# Shaping a minibinder for a guanylate cyclase domain

The starting design is a 68-residue minibinder with three helices and a short strand, set against a guanylate cyclase domain-containing protein from Actinomycetota.

Target sequence: MIWFSGAAEGLRGAVALMEEMQRAHADGSFPLSVRMGLHHGSAVARGDDLVGQTVNVAARVADLAGPGELLVSDDVVDACADDELSAGLRSVGPVNVRGVQSPVWLRRLDG

Starting design: HPKSFREKLAEAMEKLKTSSALSEKQKRKTEQILEKVKSILEKNEGKDNAPVPYISDFLDDLLEILNQ

The binder's strand, residues 51 to 54, forms backbone hydrogen bonds with the target's I2, F4, G37 and H39. Its second helix runs past the target's E20, M21 and F30, while its third rests on the target's P31 and L32.

All structures here, and all verdicts on whether binding rises, falls or holds, come from computation rather than measurement. Each mutant is compared with the template, the best design so far.

## 1. What do A50R, before the strand, and D61N, in helix 3, do?

Predicted binding stays about the same, and neither is kept. Arginine adds the target's W3 to alanine's contacts with target F4 and S5, while asparagine rests on target L32 as aspartate did. A salt bridge also appears between binder R6 and target D48, with no evident benefit.

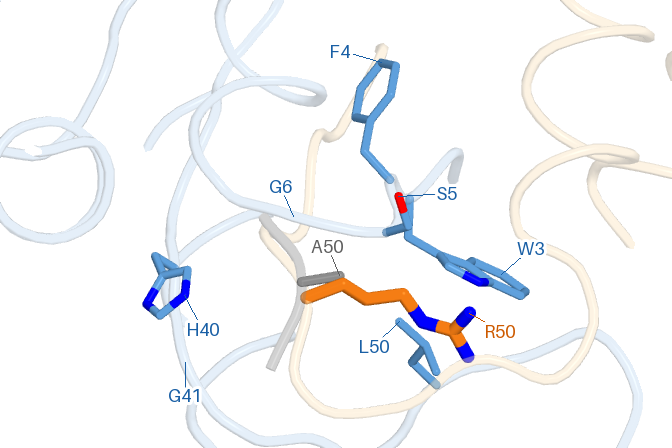
A50R near target W3, F4 and S5, with the old side chain gray, the new one orange and target residues blue. Only one of the repeated predictions is pictured each time, with dashes for its possible hydrogen bonds; the text counts only contacts that most of the models share.

## 2. How do the loop substitutions D48E and N49Q fare?

The mutant comes out level in the prediction, so the template stays. Both side chains grow longer but still only graze the target, around its A43.

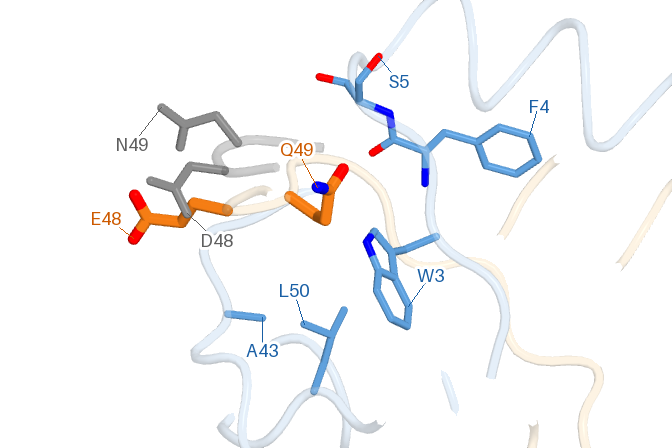
N49Q and D48E near target W3, F4 and A43, with the old binder laid onto the new pose.

## 3. What follows from P51A and I55L, at either end of the strand?

The model finds little difference, and both are dropped. Alanine gives up proline's packing on target G6, A7 and H40 but keeps the backbone bond to target F4, which may matter more. Leucine loses target V34 while holding target I2 and M36.

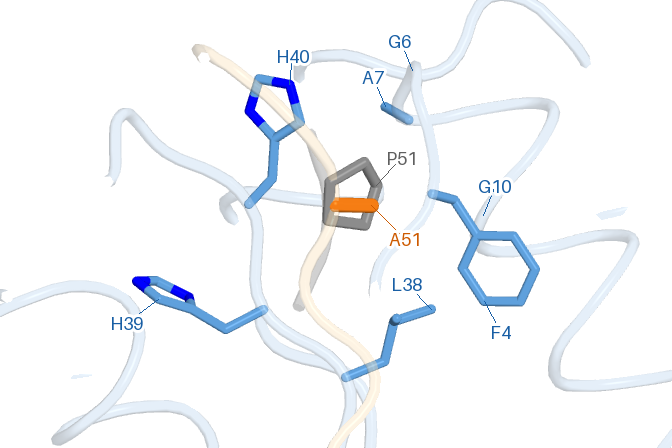
P51A near target F4, G6, A7 and H40.

## 4. What about R6F, in helix 1, with I55H?

This mutant is far less likely to bind, by the model, and is discarded. The pose shifts. Histidine leaves the hydrophobic patch of target I2, V34 and M36 that isoleucine occupied. Phenylalanine packs on target F4, A14 and L17, where arginine had only brushed target W3 and D48. A polar ring may suit the patch poorly, but either substitution could have moved the binder.

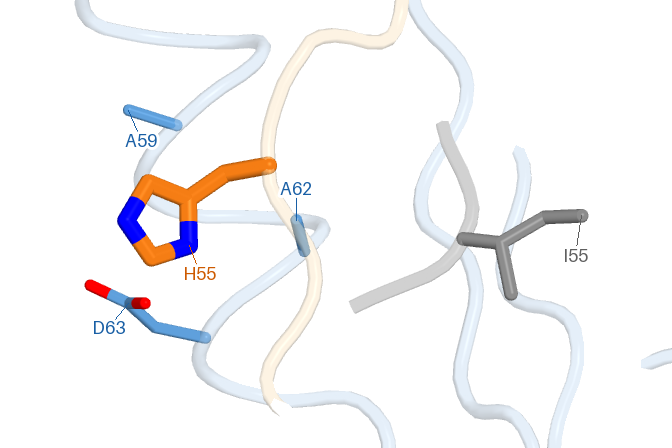
I55H near target A59, A62 and D63, with the old binder laid onto the new pose.

## 5. What happens with N49P and P51V, where the loop enters the strand?

The pair comes out ahead in the prediction and becomes the template. Asparagine barely reached the target, whereas proline packs on target W3, A43 and L50. Valine keeps the bond to target F4 and reaches target G10, L38 and V76, and binder A50 gains its own backbone bond to target F4. A stiffer loop and a strand-friendly valine could both help.

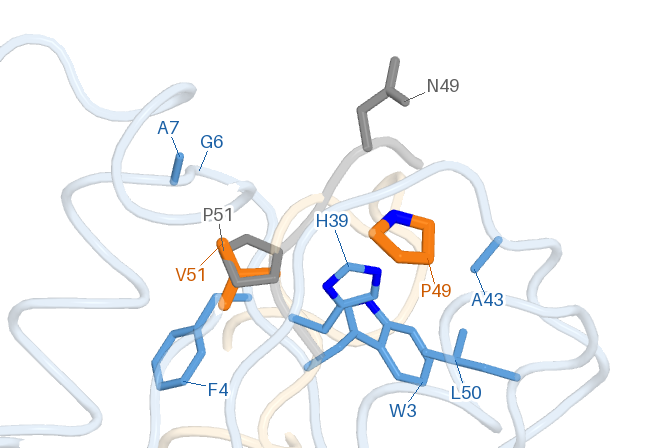
P51V and N49P near target W3, F4, A7, A43 and L50.

## 6. How does the template respond to K36R, in helix 2, and V51A?

The computed effect is neutral, and neither is adopted. Arginine preserves lysine's salt bridge with target E20 and adds contacts with target A16 and L17. Alanine sheds valine's packing but retains the backbone bond. Unless arginine is compensating, this hints that the previous gain owed more to binder P49.

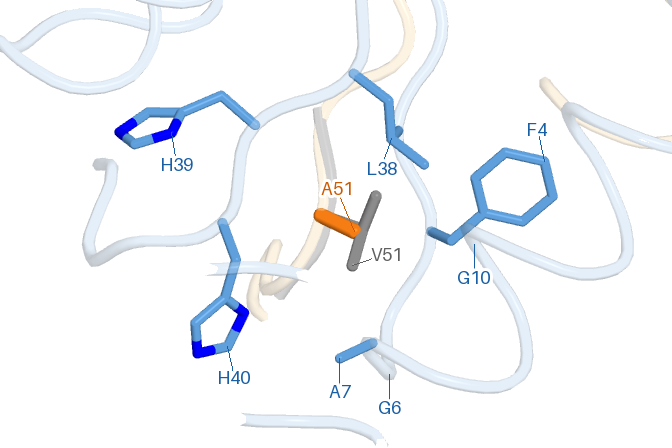
V51A near target F4, A7, G10 and L38.

## 7. What comes of I55L with F58Y, in helix 3?

Modelled binding hardly moves, leaving the template in place. Leucine extends from target M36 to target I2, M21 and V34, while tyrosine loses phenylalanine's contact with target M21 but keeps target L32 and V34. Both remain largely hydrophobic, which probably suits this surface.

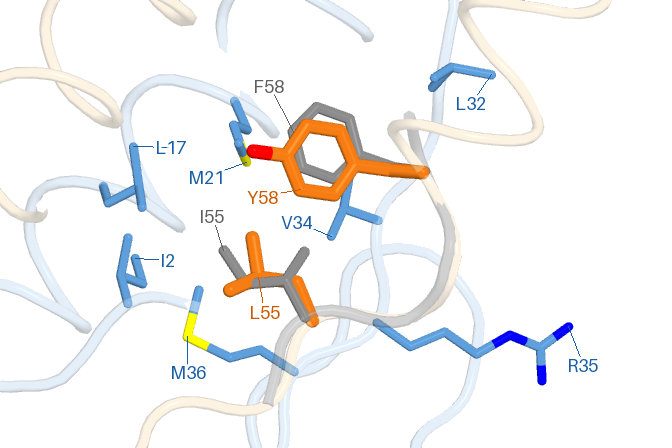
I55L and F58Y near target M21, L32, V34 and M36.

## 8. What do K25E and K29Y do in helix 2?

Together they are computed to be strongly unfavorable, and are rejected. Glutamate hydrogen-bonds to target S29, where lysine had packed. Tyrosine hydrogen-bonds to target E20 and reaches target F30, but cannot reproduce lysine's salt bridge. Losing positive charge near the acidic target E20 plausibly outweighs the new contacts.

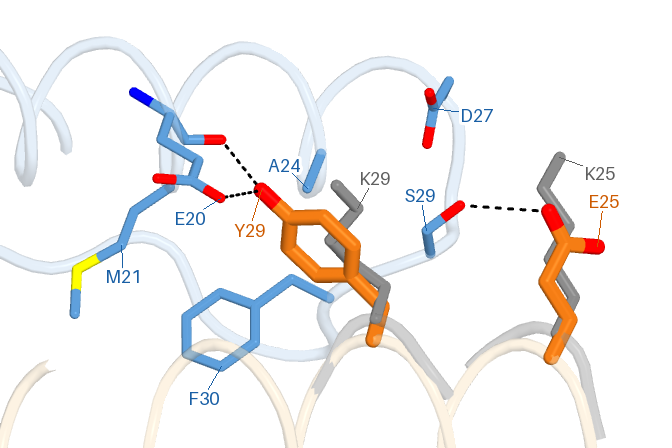
K29Y and K25E near target E20, A24, S29 and F30.

## 9. And the acidic loop swaps E45D and D48E?

The prediction is essentially unchanged, as is the template. Both positions keep their charge and at most skim the target near its W3, so there is probably little to gain or lose.

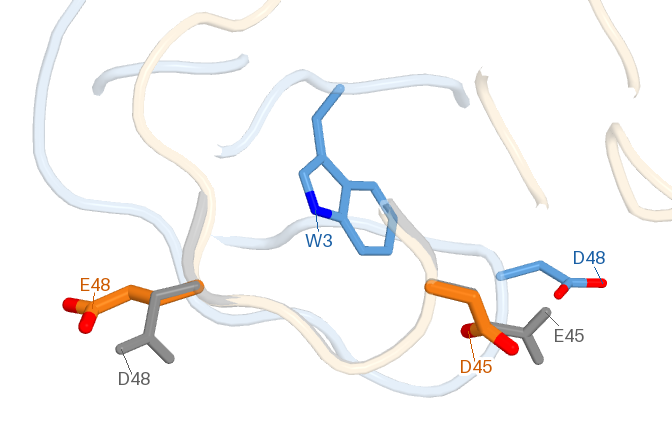
D48E and E45D near target W3 and D48.

## 10. Where do K43E, in helix 2, and L62I, in helix 3, lead?

The mutant ties with the template in the model and is not kept. Glutamate brings a like charge near target E9, which lysine scarcely touched. Isoleucine packs on target F30 and L32, where leucine made only glancing contact. The effects may be small or may cancel.

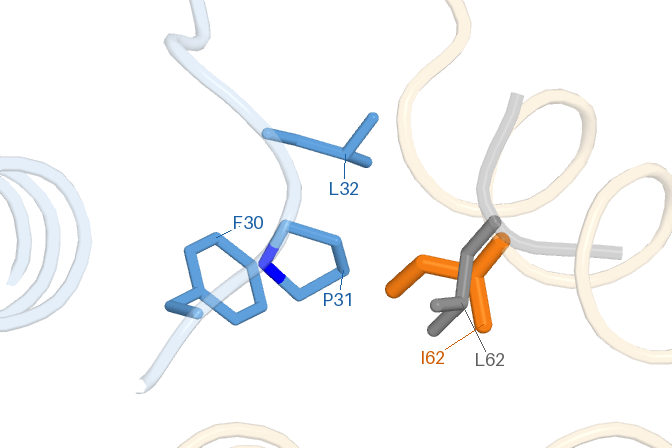
L62I near target F30, P31 and L32.

## 11. What is the effect of K29Q with P49N?

This pair falls behind in the prediction and is set aside. Glutamine reduces the salt bridge with target E20 to a hydrogen bond. Asparagine makes a backbone hydrogen bond to target W3 but loses proline's packing, and binder N44 and K47 each lose a bond to that tryptophan. Either substitution could be responsible.

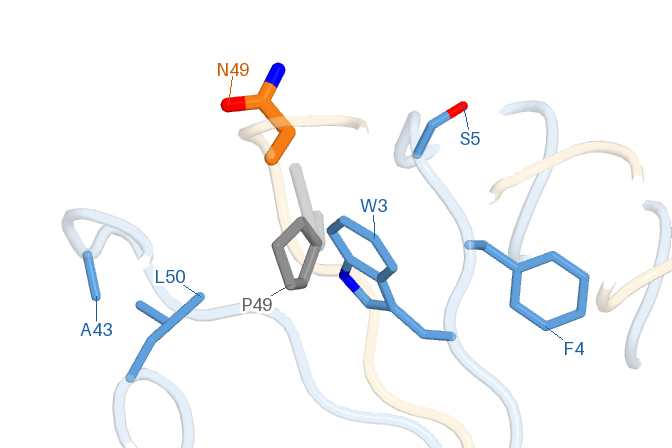
P49N near target W3, A43 and L50.

## 12. How do K29R and the loop substitution K47R compare?

The mutant is about as likely to bind, by the model, so both lysines stay. Binder R29 maintains the salt bridge with target E20, and binder R47 adds a hydrogen bond to target S5. Of the replacements at position 29, only this charged one appears in a mutant that holds its ground, suggesting that charge matters.

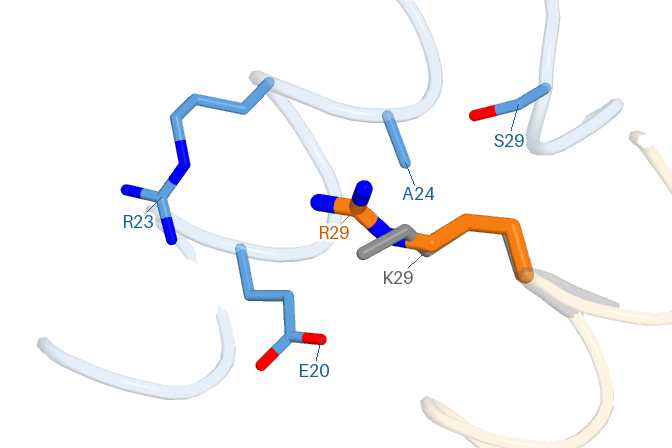
K29R near target E20, A24 and S29.

## 13. What about F5A and I65R, near the binder's ends?

The combination is computed to be unfavorable and is not carried forward. Alanine keeps target M1 but loses phenylalanine's reach to target I2. Arginine keeps target P31 but loses isoleucine's contact with target L32. Thinner hydrophobic packing at either site could explain the decline.

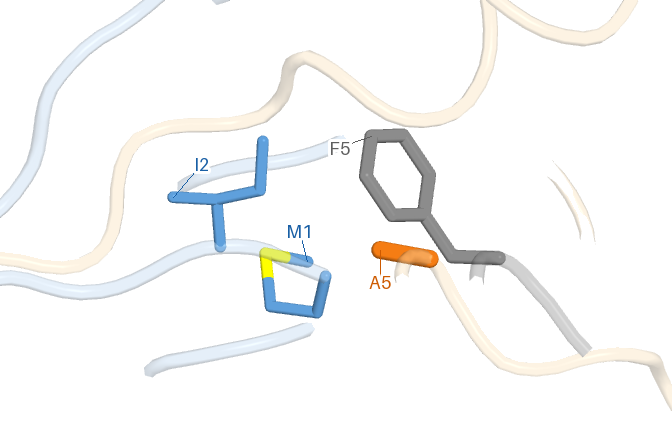
F5A near target M1 and I2.

## 14. What do I33F, in helix 2, and P53A, in the strand, bring?

They make no clear difference to predicted binding, and the template stands. Phenylalanine adds target L17 and A24 to isoleucine's contacts. Alanine loses packing on target W3 and F4 but, having the amide hydrogen that proline lacks, can donate a backbone bond, and it pairs with target I2. Gains and losses may balance.

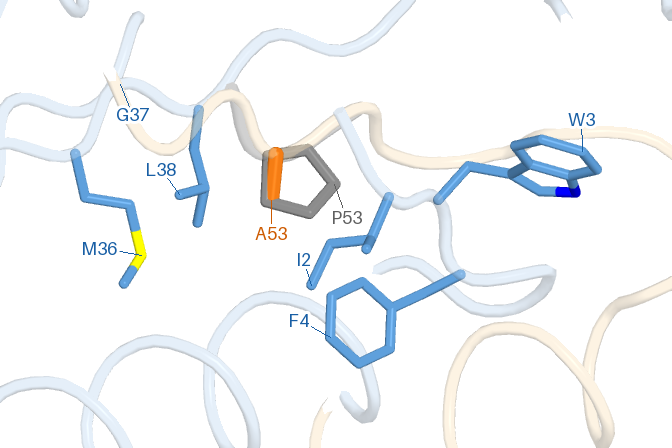
P53A near target I2, W3, F4 and L38.

## 15. How does P49S fare alongside L62F?

The mutant is less likely to bind, by the model, and is dropped. Serine still touches target W3 and L50, and trades packing on target A43 for a backbone bond. Phenylalanine settles on target P31 and L32, while binder I65 loses target P31. Both mutants that remove binder P49 decline, which suggests its rigidity helps, though neither tests it alone.

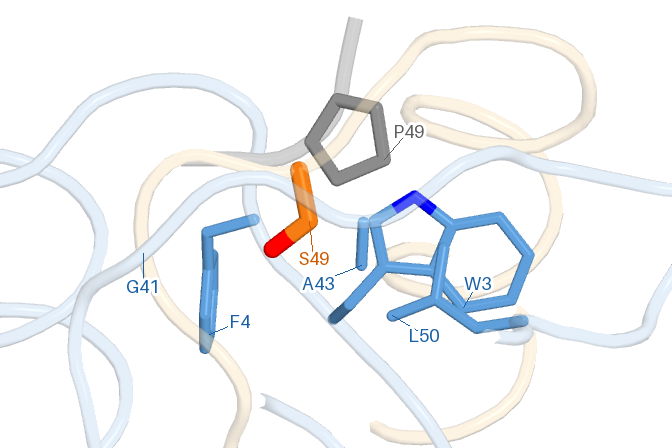
P49S near target W3, A43 and L50.

## 16. What happens with R6S and the strand substitution V52E?

The prediction puts this mutant behind, so the template remains. Serine replaces the salt bridge to target D48 with a hydrogen bond. Glutamate keeps the backbone pairing with target H39 but loses target A58 and places a charge against target L50. Both changes are plausible costs.

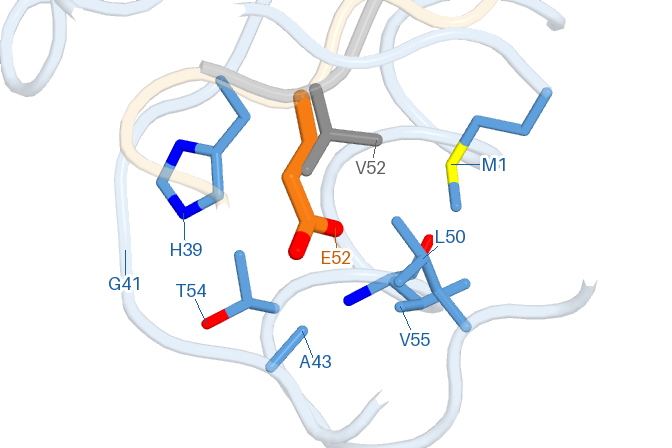
V52E near target H39, L50, T54 and V55.

## 17. What follows from I55M and S56P, just past the strand?

This mutant is far more likely to bind, by the model, and becomes the template. Flexible methionine packs on target V34 as well as isoleucine's partner, target M36. Proline gives up serine's hydrogen bonds to target R35, but still packs there and reaches target A62. A closer hydrophobic fit and a stiffer loop may outweigh the lost bonds, though the two contributions cannot be separated.

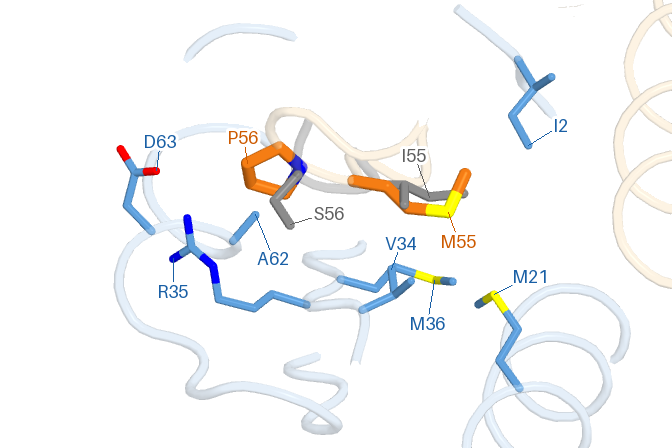
I55M and S56P near target V34, R35, M36 and A62.

## 18. How do I33V and P56E turn out?

They are computed to be unfavorable, and both are discarded. The shorter valine keeps target M21 and F30 but loses target E20. Glutamate abandons proline's packing on target R35 and A62 and only brushes target M1. This fits a useful role for the proline, although valine may share the blame.

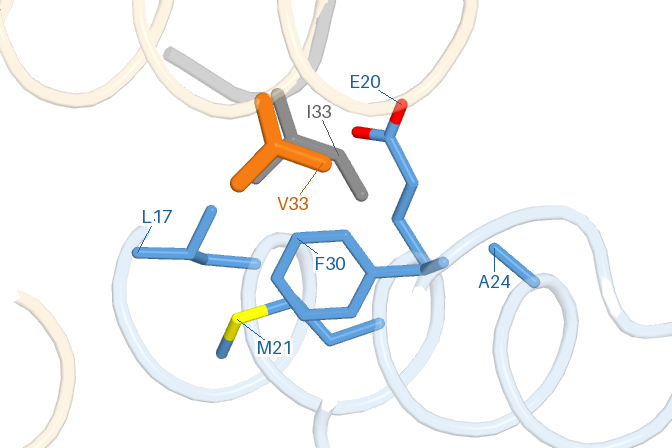
I33V near target E20, M21 and F30.

## 19. What do F5Q and the loop substitution L22H do?

The mutant comes out far behind in the prediction and is not kept. Glutamine, like alanine before it, touches target M1 but loses target I2. Histidine makes no lasting contact, where leucine packed on target P31. Polar side chains probably serve these hydrophobic spots poorly.

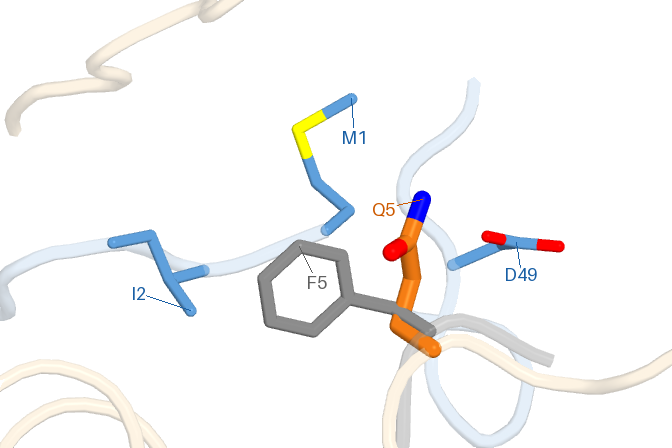
F5Q near target M1 and I2.

## What this target wants from a binder

The best design carries N49P, P51V, I55M and S56P, and comes out far ahead of the start in the prediction.

Final design: HPKSFREKLAEAMEKLKTSSALSEKQKRKTEQILEKVKSILEKNEGKDPAVVPYMPDFLDDLLEILNQ

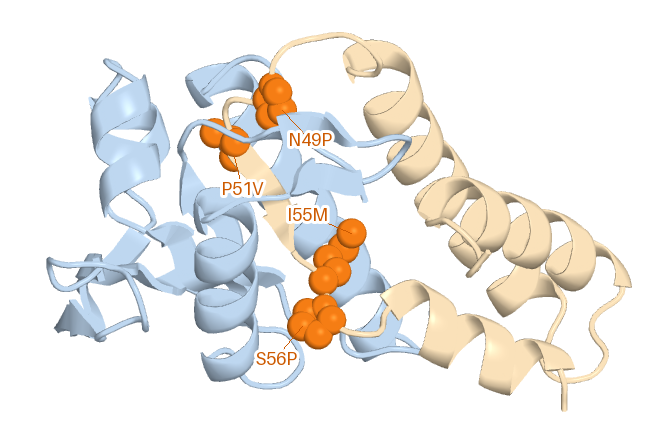
The whole final complex, with the target pale blue, the binder pale orange and side chains that differ from the start as orange spheres.

The predictions favor a binder strand paired with the target's F4, G37 and H39, flanked by prolines at binder positions 49 and 56. Binder position 51 tolerates a small side chain, while 52 and 55 appear to need hydrophobic ones, facing target L50 and target V34 and M36 respectively.

Around the strand, the model favors hydrophobic residues at binder position 5 for target M1 and I2, at 33 for target M21 and F30, and at 22, 58 and 65 for the target's loop from P31 to V34. It also favors lysine or arginine at binder positions 29 and 36 beside target E20, and possibly arginine at 6 beside target D48.

Since substitutions came in pairs, these preferences are inferences. They argue against shrinking the binder's hydrophobic anchors at 5 and 33, putting polar residues on the hydrophobic patches, replacing the flanking prolines, or removing the positive charge at position 29.